# Fitting a minibinder to a hemerythrin-like domain

A phenylalanine on one of the target's helices sat at the center of this binding site, with aliphatic side chains around it and arginines toward the edges. The target was a hemerythrin-like domain-containing protein from Nitrospirota, and the starting design was a helical minibinder of 78 residues.

Target sequence: MATTSPSSRAPHPDPLRLTMREVHQKLLSLYSALIVAERLTYERIHGHVDSTDELIHLVLKDPWFTWLCPLLDLLVRIDQLLEDDAFDITSDNVQHLVSEVRTLTRPSIEGDGFERAYYEALNRAPDVVLAHFQVTRVLLAKAA

Starting design: MALSKKDKEFGDEIFELIELIEDPEELEIFFRLYERHHAGNSKLSKLFRRLDRALKKGVKALKKEARKVKKEWKKLKR

A model of the two together, with the target as the first chain:
């Protein structure tokens, strides 16, 4: 009789799925911190954003937030994999996704897309730096 | 003078992360971001300058110095 193995109500915990769930959680926290930081730069020019609904609309529709799309796209892809309980996550799926997250969240002074805008957000916002360190730690602890 | 709670938490996070990062370019960006946002405590800043100088000699030198700095950090934190 297993003490930590799968229950009779659900498939046993898959270590690969647990890994992707942890990565997803930290990446979502990072995205949240980036939205807060980018809202502040938006407000400097366009005035106070008064509600969550207004912020959501801006994030999805306004060109000001378009540079964040690669991160949102990655979050959606990970979420889709996690929501499909029938899909067996393979070691190759995890390695590929971890590599993509690692590449995307590696800031660059010399980049001309997300990586440069990400570096500039890190420079402006200490809460983004903390979230970045937490993502980096999870990725490096799992990729060993 | 005295380390704030935030300084202690940040120091603990940094020494774990330094042990995990192998890429020297990533380590340089890591130290630059720290300097920008947390360079208020003079004792903690001196420890990080030692690590930054060690990194210029290479990642192996950094890891060696980090073990020494970690011991000093534990004393400073008490």
């Amino acid at each position: 009789m297993a003490t930590t193995s799968p229950s009779s109500r659900a498939p046993h915990p898959d270590p690969l799925r647990l890994t992707m769930r942890e990565v997803h959680q930290k990446l979502l926290s990072l995205y949240s911190a980036l939205i807060v930081a980018e809202r502040l730069t938006y407000e400097r020019i366009h005035g106070h954003v008064d509600s969550t609904d207004e912020l959501i609309h801006l994030v999805l529709k306004d060109p000001w937030f378009t540079w964040l799309c690669p991160l949102l796209d990655l979050l959606v892809r990970i979420d889709q994999l996690l929501e499909d309980d029938a899909f067996d996550i393979t070691s190759d799926n995890v390695q590929h996704l971890v590599s993509e997250v690692r590449t995307l969240t590696r800031p660059s002074i010399e980049g001309d897309g997300f990586e440069r805008a990400y570096y500039e957000a890190l420079n402006r916002a200490p809460d983004v730096v903390l979230a970045h360190f937490q993502v980096t730690r999870v990725l490096l602890a799992k990729a060993a | 003078m005295a380390l704030s709670k935030k300084d202690k938490e940040f120091g603990d996070e940094i020494f774990e992360l330094i042990e995990l990062i192998e890429d020297p370019e990533e380590l340089e960006i890591f130290f630059r971001l720290y300097e920008r946002h947390h360079a208020g405590n003079s004792k903690l800043s001196k420890l990080f300058r030692r690590l930054d100088r060690a990194l210029k000699k290479g990642v192996k030198a950094l890891k060696k110095e980090a073990r020494k700095v970690k011991k000093e950090w534990k004393k400073l934190k008490r």

All structures and effects on binding described here came from computation, not from experiment. Residues numbered above 100 belong to the target, and lower numbers belong to the binder.

The central phenylalanine was the target's F133. The binder touched it with F10 and L17 from helix 1 and F30 from helix 2. Around it, E13 formed a salt bridge with R137, E26 formed one with R102, and H37 hydrogen-bonded to the backbone of L122 and N123. Each trial mutated the best design so far, the incumbent, and was compared with it.

## The R102 edge and the face around F133

Trial 1 made E26R in helix 2, and predicted affinity decreased sharply. The glutamate had paired with the target's R102, whereas the arginine variant could not be docked with confidence. Reversing the charge probably turned attraction into repulsion at an edge that also held R106.

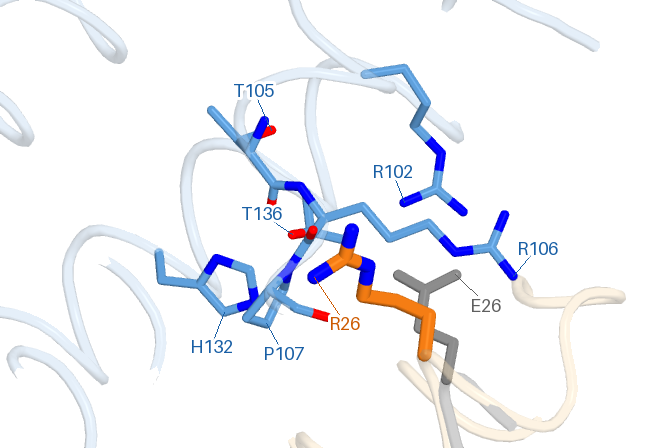
E26R, laid onto the earlier design's pose near R102 and R106, with the old side chain gray, the new one orange and target residues blue. These views use one predicted model apiece and draw its polar contacts as dashes; a bond that most other predictions lack is treated as absent in the text.

Trial 2 combined F10M and I14M in helix 1, giving a large increase in predicted affinity. F10 had touched only F133, but M10 reached V129 and L130 as well, and E13 picked up a contact with Q134. A flexible methionine may have followed this hydrophobic surface better than a rigid ring. Position 14 made no steady contact before or after, though its contribution could not be separated. This variant became the incumbent.

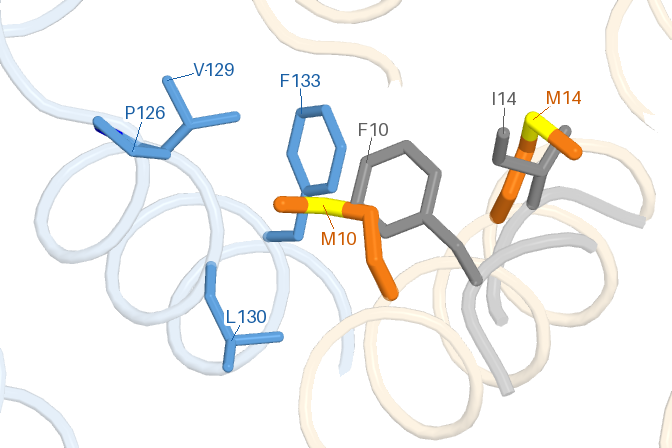
F10M and I14M beside the target's V129, L130 and F133.

Trial 3 introduced E13M, E16R and L17V, and predicted affinity fell steeply. No reliable pose emerged. All three original helix 1 residues had touched R137, so the likely costs included losing E13's salt bridge, placing a positive charge beside the target's arginine and shortening the leucine.

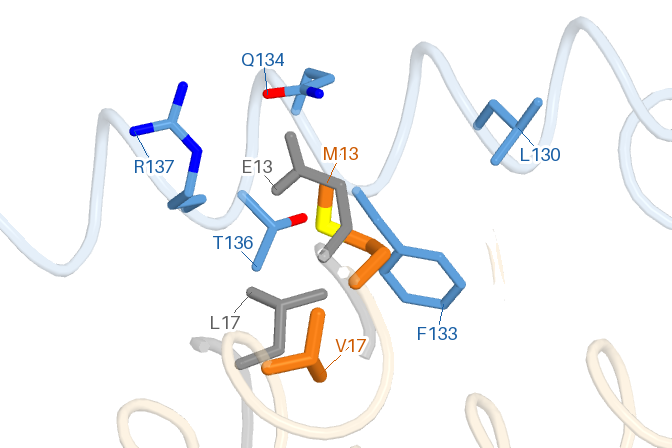
E13M and L17V near the target's F133, T136 and R137.

In trial 4, L17Y with F30M left predicted affinity about the same. Y17 kept the leucine's contacts with F133 and T136, let go of R137 and hydrogen-bonded to H132. At position 30, contact moved from F133 to H132. E16 gained a salt bridge with R137, while M10 lost touch with F133. Gains and losses apparently balanced, and the incumbent stayed.

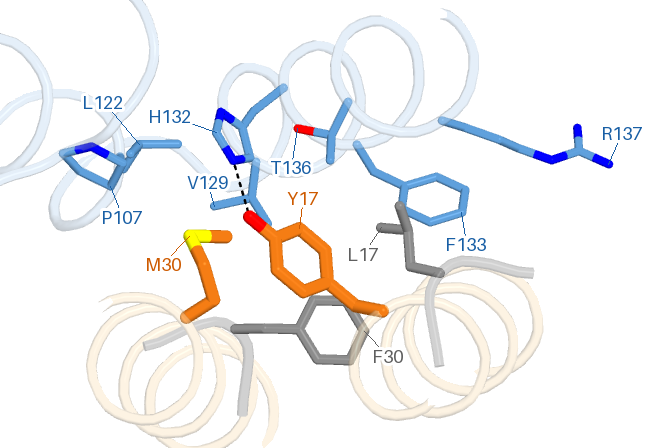
L17Y and F30M around the target's H132, F133 and T136.

K6Q, L17R and I29T made up trial 5, and predicted affinity decreased greatly. K6 had formed a salt bridge with D127, L17 had lain against F133, T136 and R137, and I29 had only grazed P107 and Y119. The variant had no dependable pose to inspect, but an arginine in that hydrophobic spot next to R137 was a plausible liability.

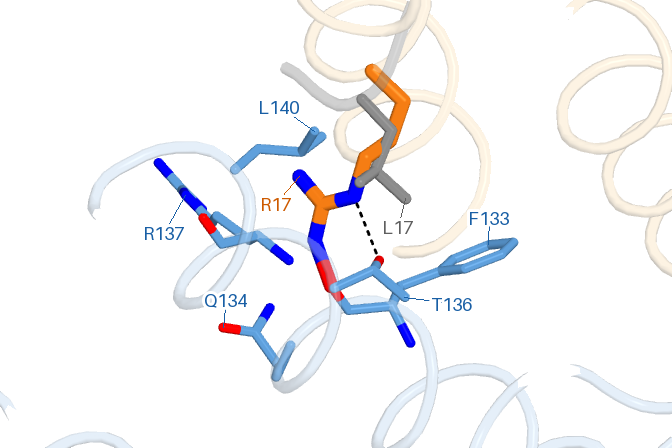
L17R near the target's F133, T136 and R137.

## Helix 2, from P126 to P107

Trial 6 paired L33H with H37Q, and predicted affinity dropped a long way. H37 had nestled against the stretch from N123 to P126, donating or accepting hydrogen bonds at the backbone of L122 and N123. Q37 merely brushed P126, and H33 traded the leucine's contact with L122 for P126. The binder shifted, and K6 lost its salt bridge. The original pair seemed to hold this end of helix 2 in place.

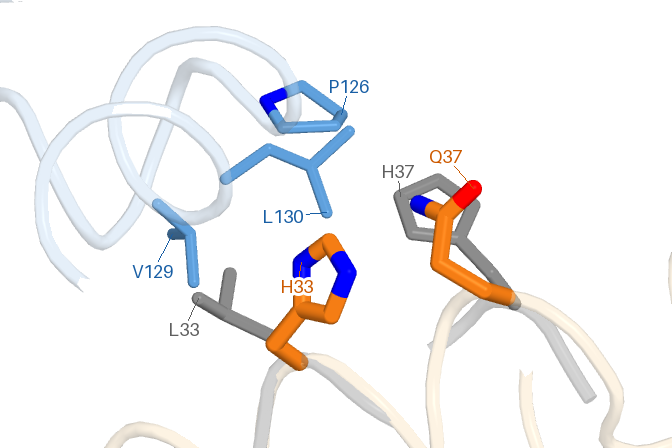
H37Q and L33H near the target's P126 and V129, with the old binder laid onto the new pose.

With E13N, R36Y and H37Y in trial 7, predicted affinity decreased heavily. R36 had made little contact, but E13 had paired with R137 and H37 had bonded to the target's backbone. Asparagine lacks the charge, and tyrosine may have been too bulky for the histidine's niche. Without a credible pose, these remained inferences.

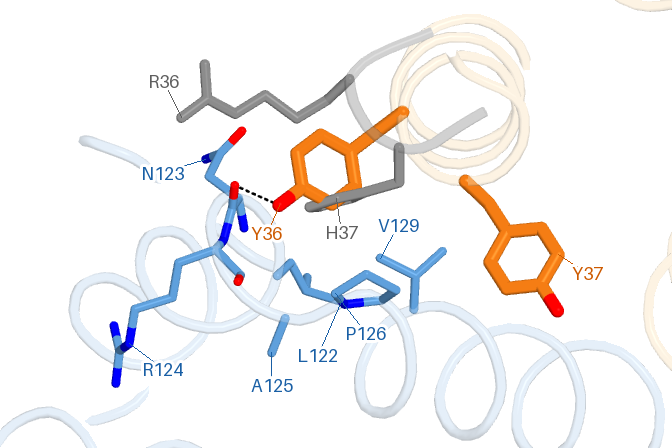
H37Y and R36Y beside the target's L122, N123 and P126.

Trial 8 made F30E alone, and predicted affinity increased. The phenylalanine had touched only F133. The glutamate kept that contact, added P107 and H132, and hydrogen-bonded to H132. M14 now reached F133 and I29 settled against P107, although H37 lost its bond to the N123 backbone. Glutamate probably suited this spot because its stem could pack while its carboxylate met the histidine. The variant took over as incumbent.

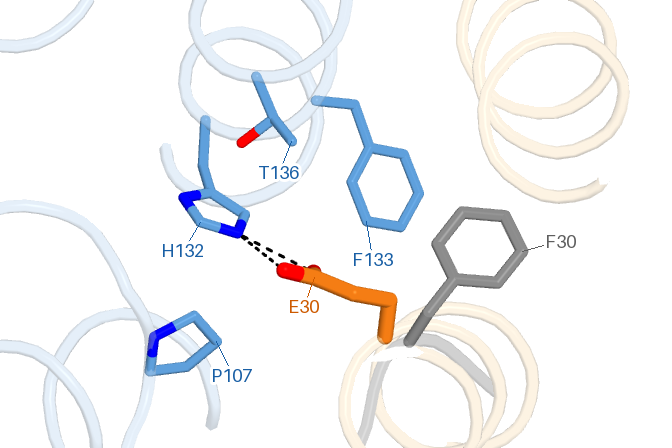
F30E among the target's P107, H132 and F133.

Trial 9 applied K6M, E26R and E30Q, for a large decrease in predicted affinity. K6 had paired with D127, E26 with R102 and R106, and E30 with H132. In the shifted pose, none of the replacements held a steady contact. E26R had been very costly alone, so this result said little about the other mutations.

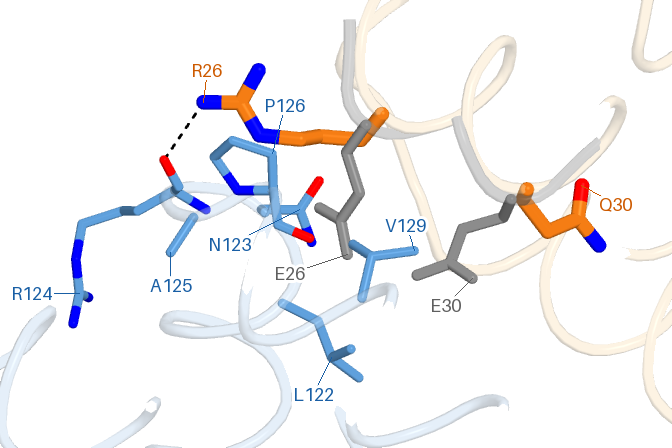
E30Q and E26R, with the old binder laid onto the new pose and target residues L122 to P126 and V129 drawn.

## The patch by T136 and the flanks of the site

Predicted affinity also fell sharply with L17Q, E26D and R36F in trial 10. No trustworthy pose was found. Glutamine made the leucine's position polar, and phenylalanine could not replace R36's hydrogen bond to N123. Aspartate kept the charge at position 26, but may have been too short to reach R102 and R106.

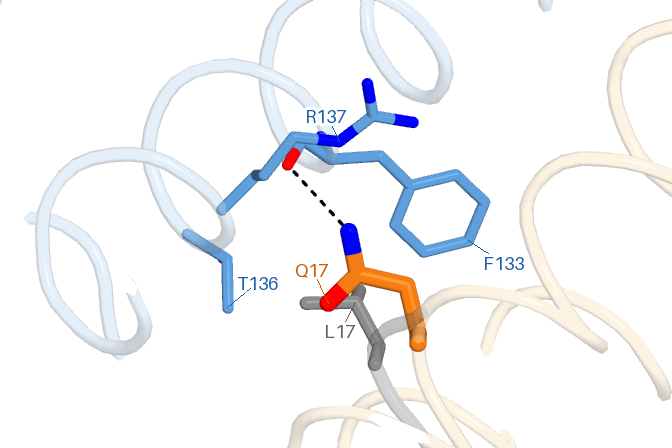
L17Q facing the target's F133, T136 and R137.

Trial 11 tested E9R with L17G, and predicted affinity decreased markedly. Position 9 touched L130 either way, but G17 gave up F133 and T136 and only skimmed R137. A new salt bridge between E30 and R137 did not compensate. Glycine probably left a gap, and it also tends to destabilize helices.

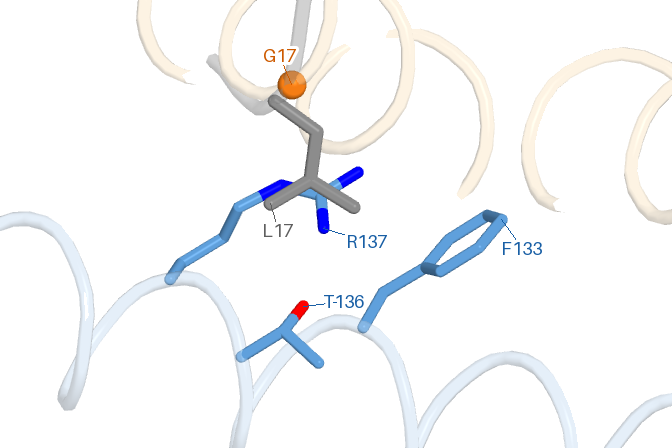
L17G beside the target's F133, T136 and R137.

In trial 12, L17R and R36N brought a steep decrease in predicted affinity. N36 preserved a hydrogen bond to N123. R17 still touched F133 and hydrogen-bonded to T136, but lost contact with R137, while M14 came away from F133. The charge at position 17 looked the likelier culprit, despite its new hydrogen bond.

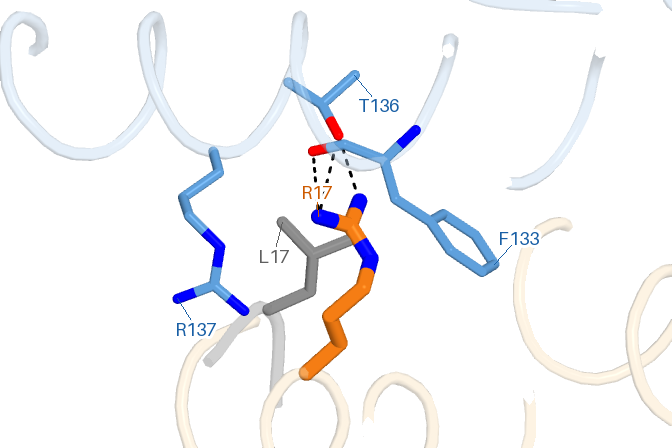
L17R against the target's F133, T136 and R137.

Trial 13 made E9M, E30F and H37N, and predicted affinity decreased substantially. M9 touched L130 as the glutamate had. Restoring F30 gave up P107 and H132, undoing an earlier gain. N37 kept P126 and V129 but lost the bond to L122's backbone, so helix 2 was probably loosened at both positions.

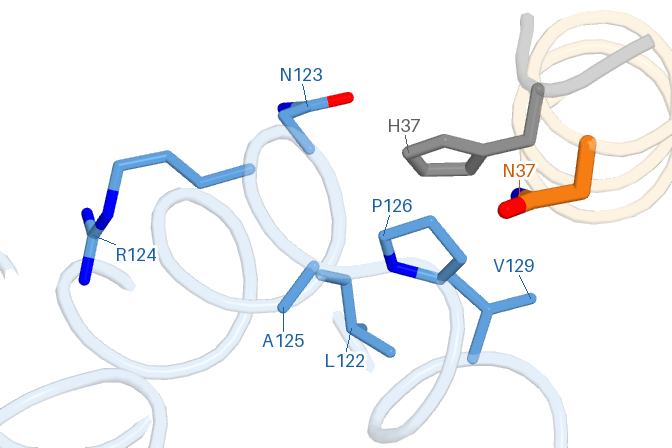
H37N near the target's L122, N123, P126 and V129.

E26I, alone in trial 14, decreased predicted affinity. Isoleucine still lay against R106, but the salt bridges to R102 and R106 disappeared, as did the one from D23 to R106. Packing apparently could not substitute for charge. The loss was smaller than with E26R, consistent with removing an attraction without adding a repulsion.

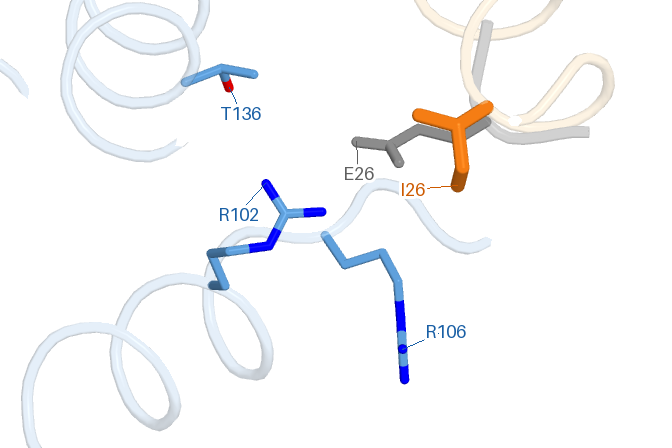
E26I beside the target's R102 and R106.

## The rim at D127 and R137, and the pocket by H132

Trial 15 combined K6R, H38Q and K43E, and predicted affinity increased. R6 kept the lysine's salt bridge with D127 and touched P126 in place of L130. H37 regained its bond to the N123 backbone, while R36 lost a hydrogen bond to that residue. Positions 38, in a loop, and 43, in helix 3, made no steady target contact before or after. The contacts did not clearly explain the gain, and all three mutations passed into the new incumbent.

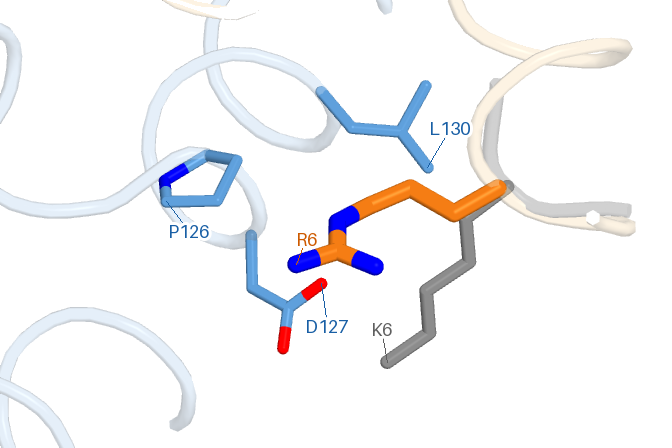
K6R near the target's P126, D127 and L130.

After R6G in trial 16, predicted affinity was essentially unchanged. Glycine lost P126 and the salt bridge with D127, and only grazed L130. This peripheral ion pair seemed to contribute little, perhaps because water competed for both charges. The incumbent kept R6.

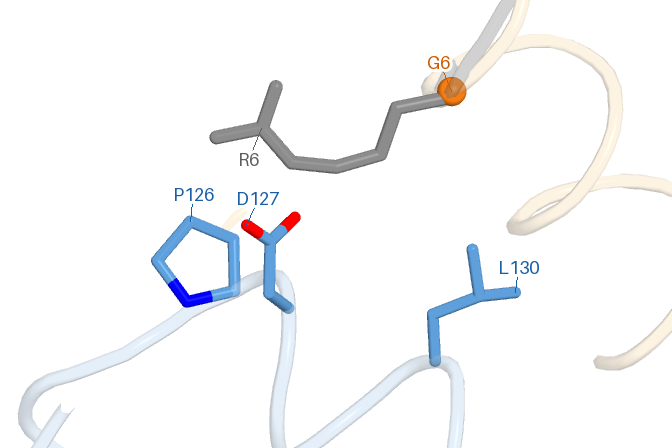
R6G near the target's P126, D127 and L130.

Trial 17 made E16S, and predicted affinity held about level. Serine touched R137 as glutamate had, suggesting that this position needed neither length nor charge. The mutation was not carried forward.

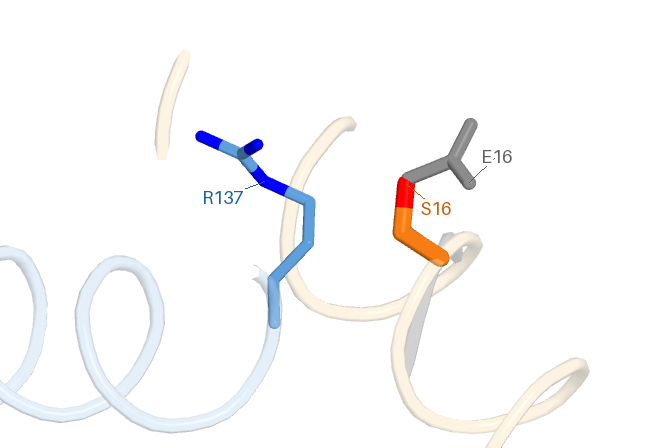
E16S beside the target's R137.

Trial 18 introduced R6I, L20S and E30K, and predicted affinity decreased. I6 kept P126 and D127 without the salt bridge. S20 lost R137 and scarcely reached L140. K30 still hydrogen-bonded to H132 but exchanged P107 for T136, and E26 lost its salt bridge with R102. Since position 6 had tolerated glycine, the cost more likely lay at 20 or 30.

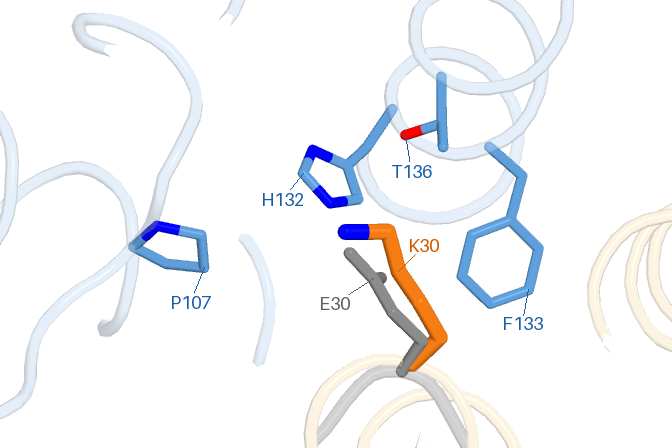
E30K among the target's P107, H132, F133 and T136.

## The whole interface

The best design overall came from trial 15. It carried K6R, F10M, I14M, F30E, H38Q and K43E, with a confidently modelled interface and a predicted affinity far above that of the start.

Final design: MALSKRDKEMGDEMFELIELIEDPEELEIEFRLYERHQAGNSELSKLFRRLDRALKKGVKALKKEARKVKKEWKKLKR

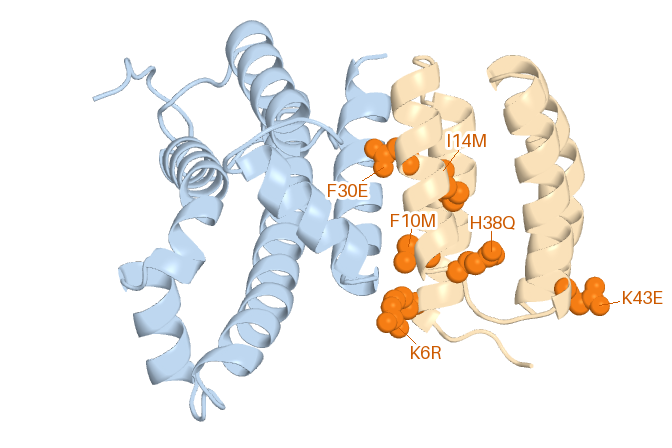
The final complex, with the target pale blue, the binder pale orange and side chains that differ from the start as orange spheres.

The predictions favored hydrophobic cover around the target's F133. Methionines at binder positions 10 and 14 improved it as a pair, and L20 extended the packing to L140. Position 17 suited leucine and tolerated tyrosine alongside F30M, whereas every variant with a smaller, amide or charged residue there fared much worse.

Around that core, the predictions favored glutamates at 26, facing R102 and R106, and at 30, facing H132. They also supported keeping E13 against R137, L33 against L122 and H37 at the target's backbone, though these were changed only in combinations. Positions 6 and 16 were permissive. The changes to avoid were removing or reversing the charge at 26, hollowing out or charging position 17, and giving up the histidine's backbone hydrogen bonding at 37.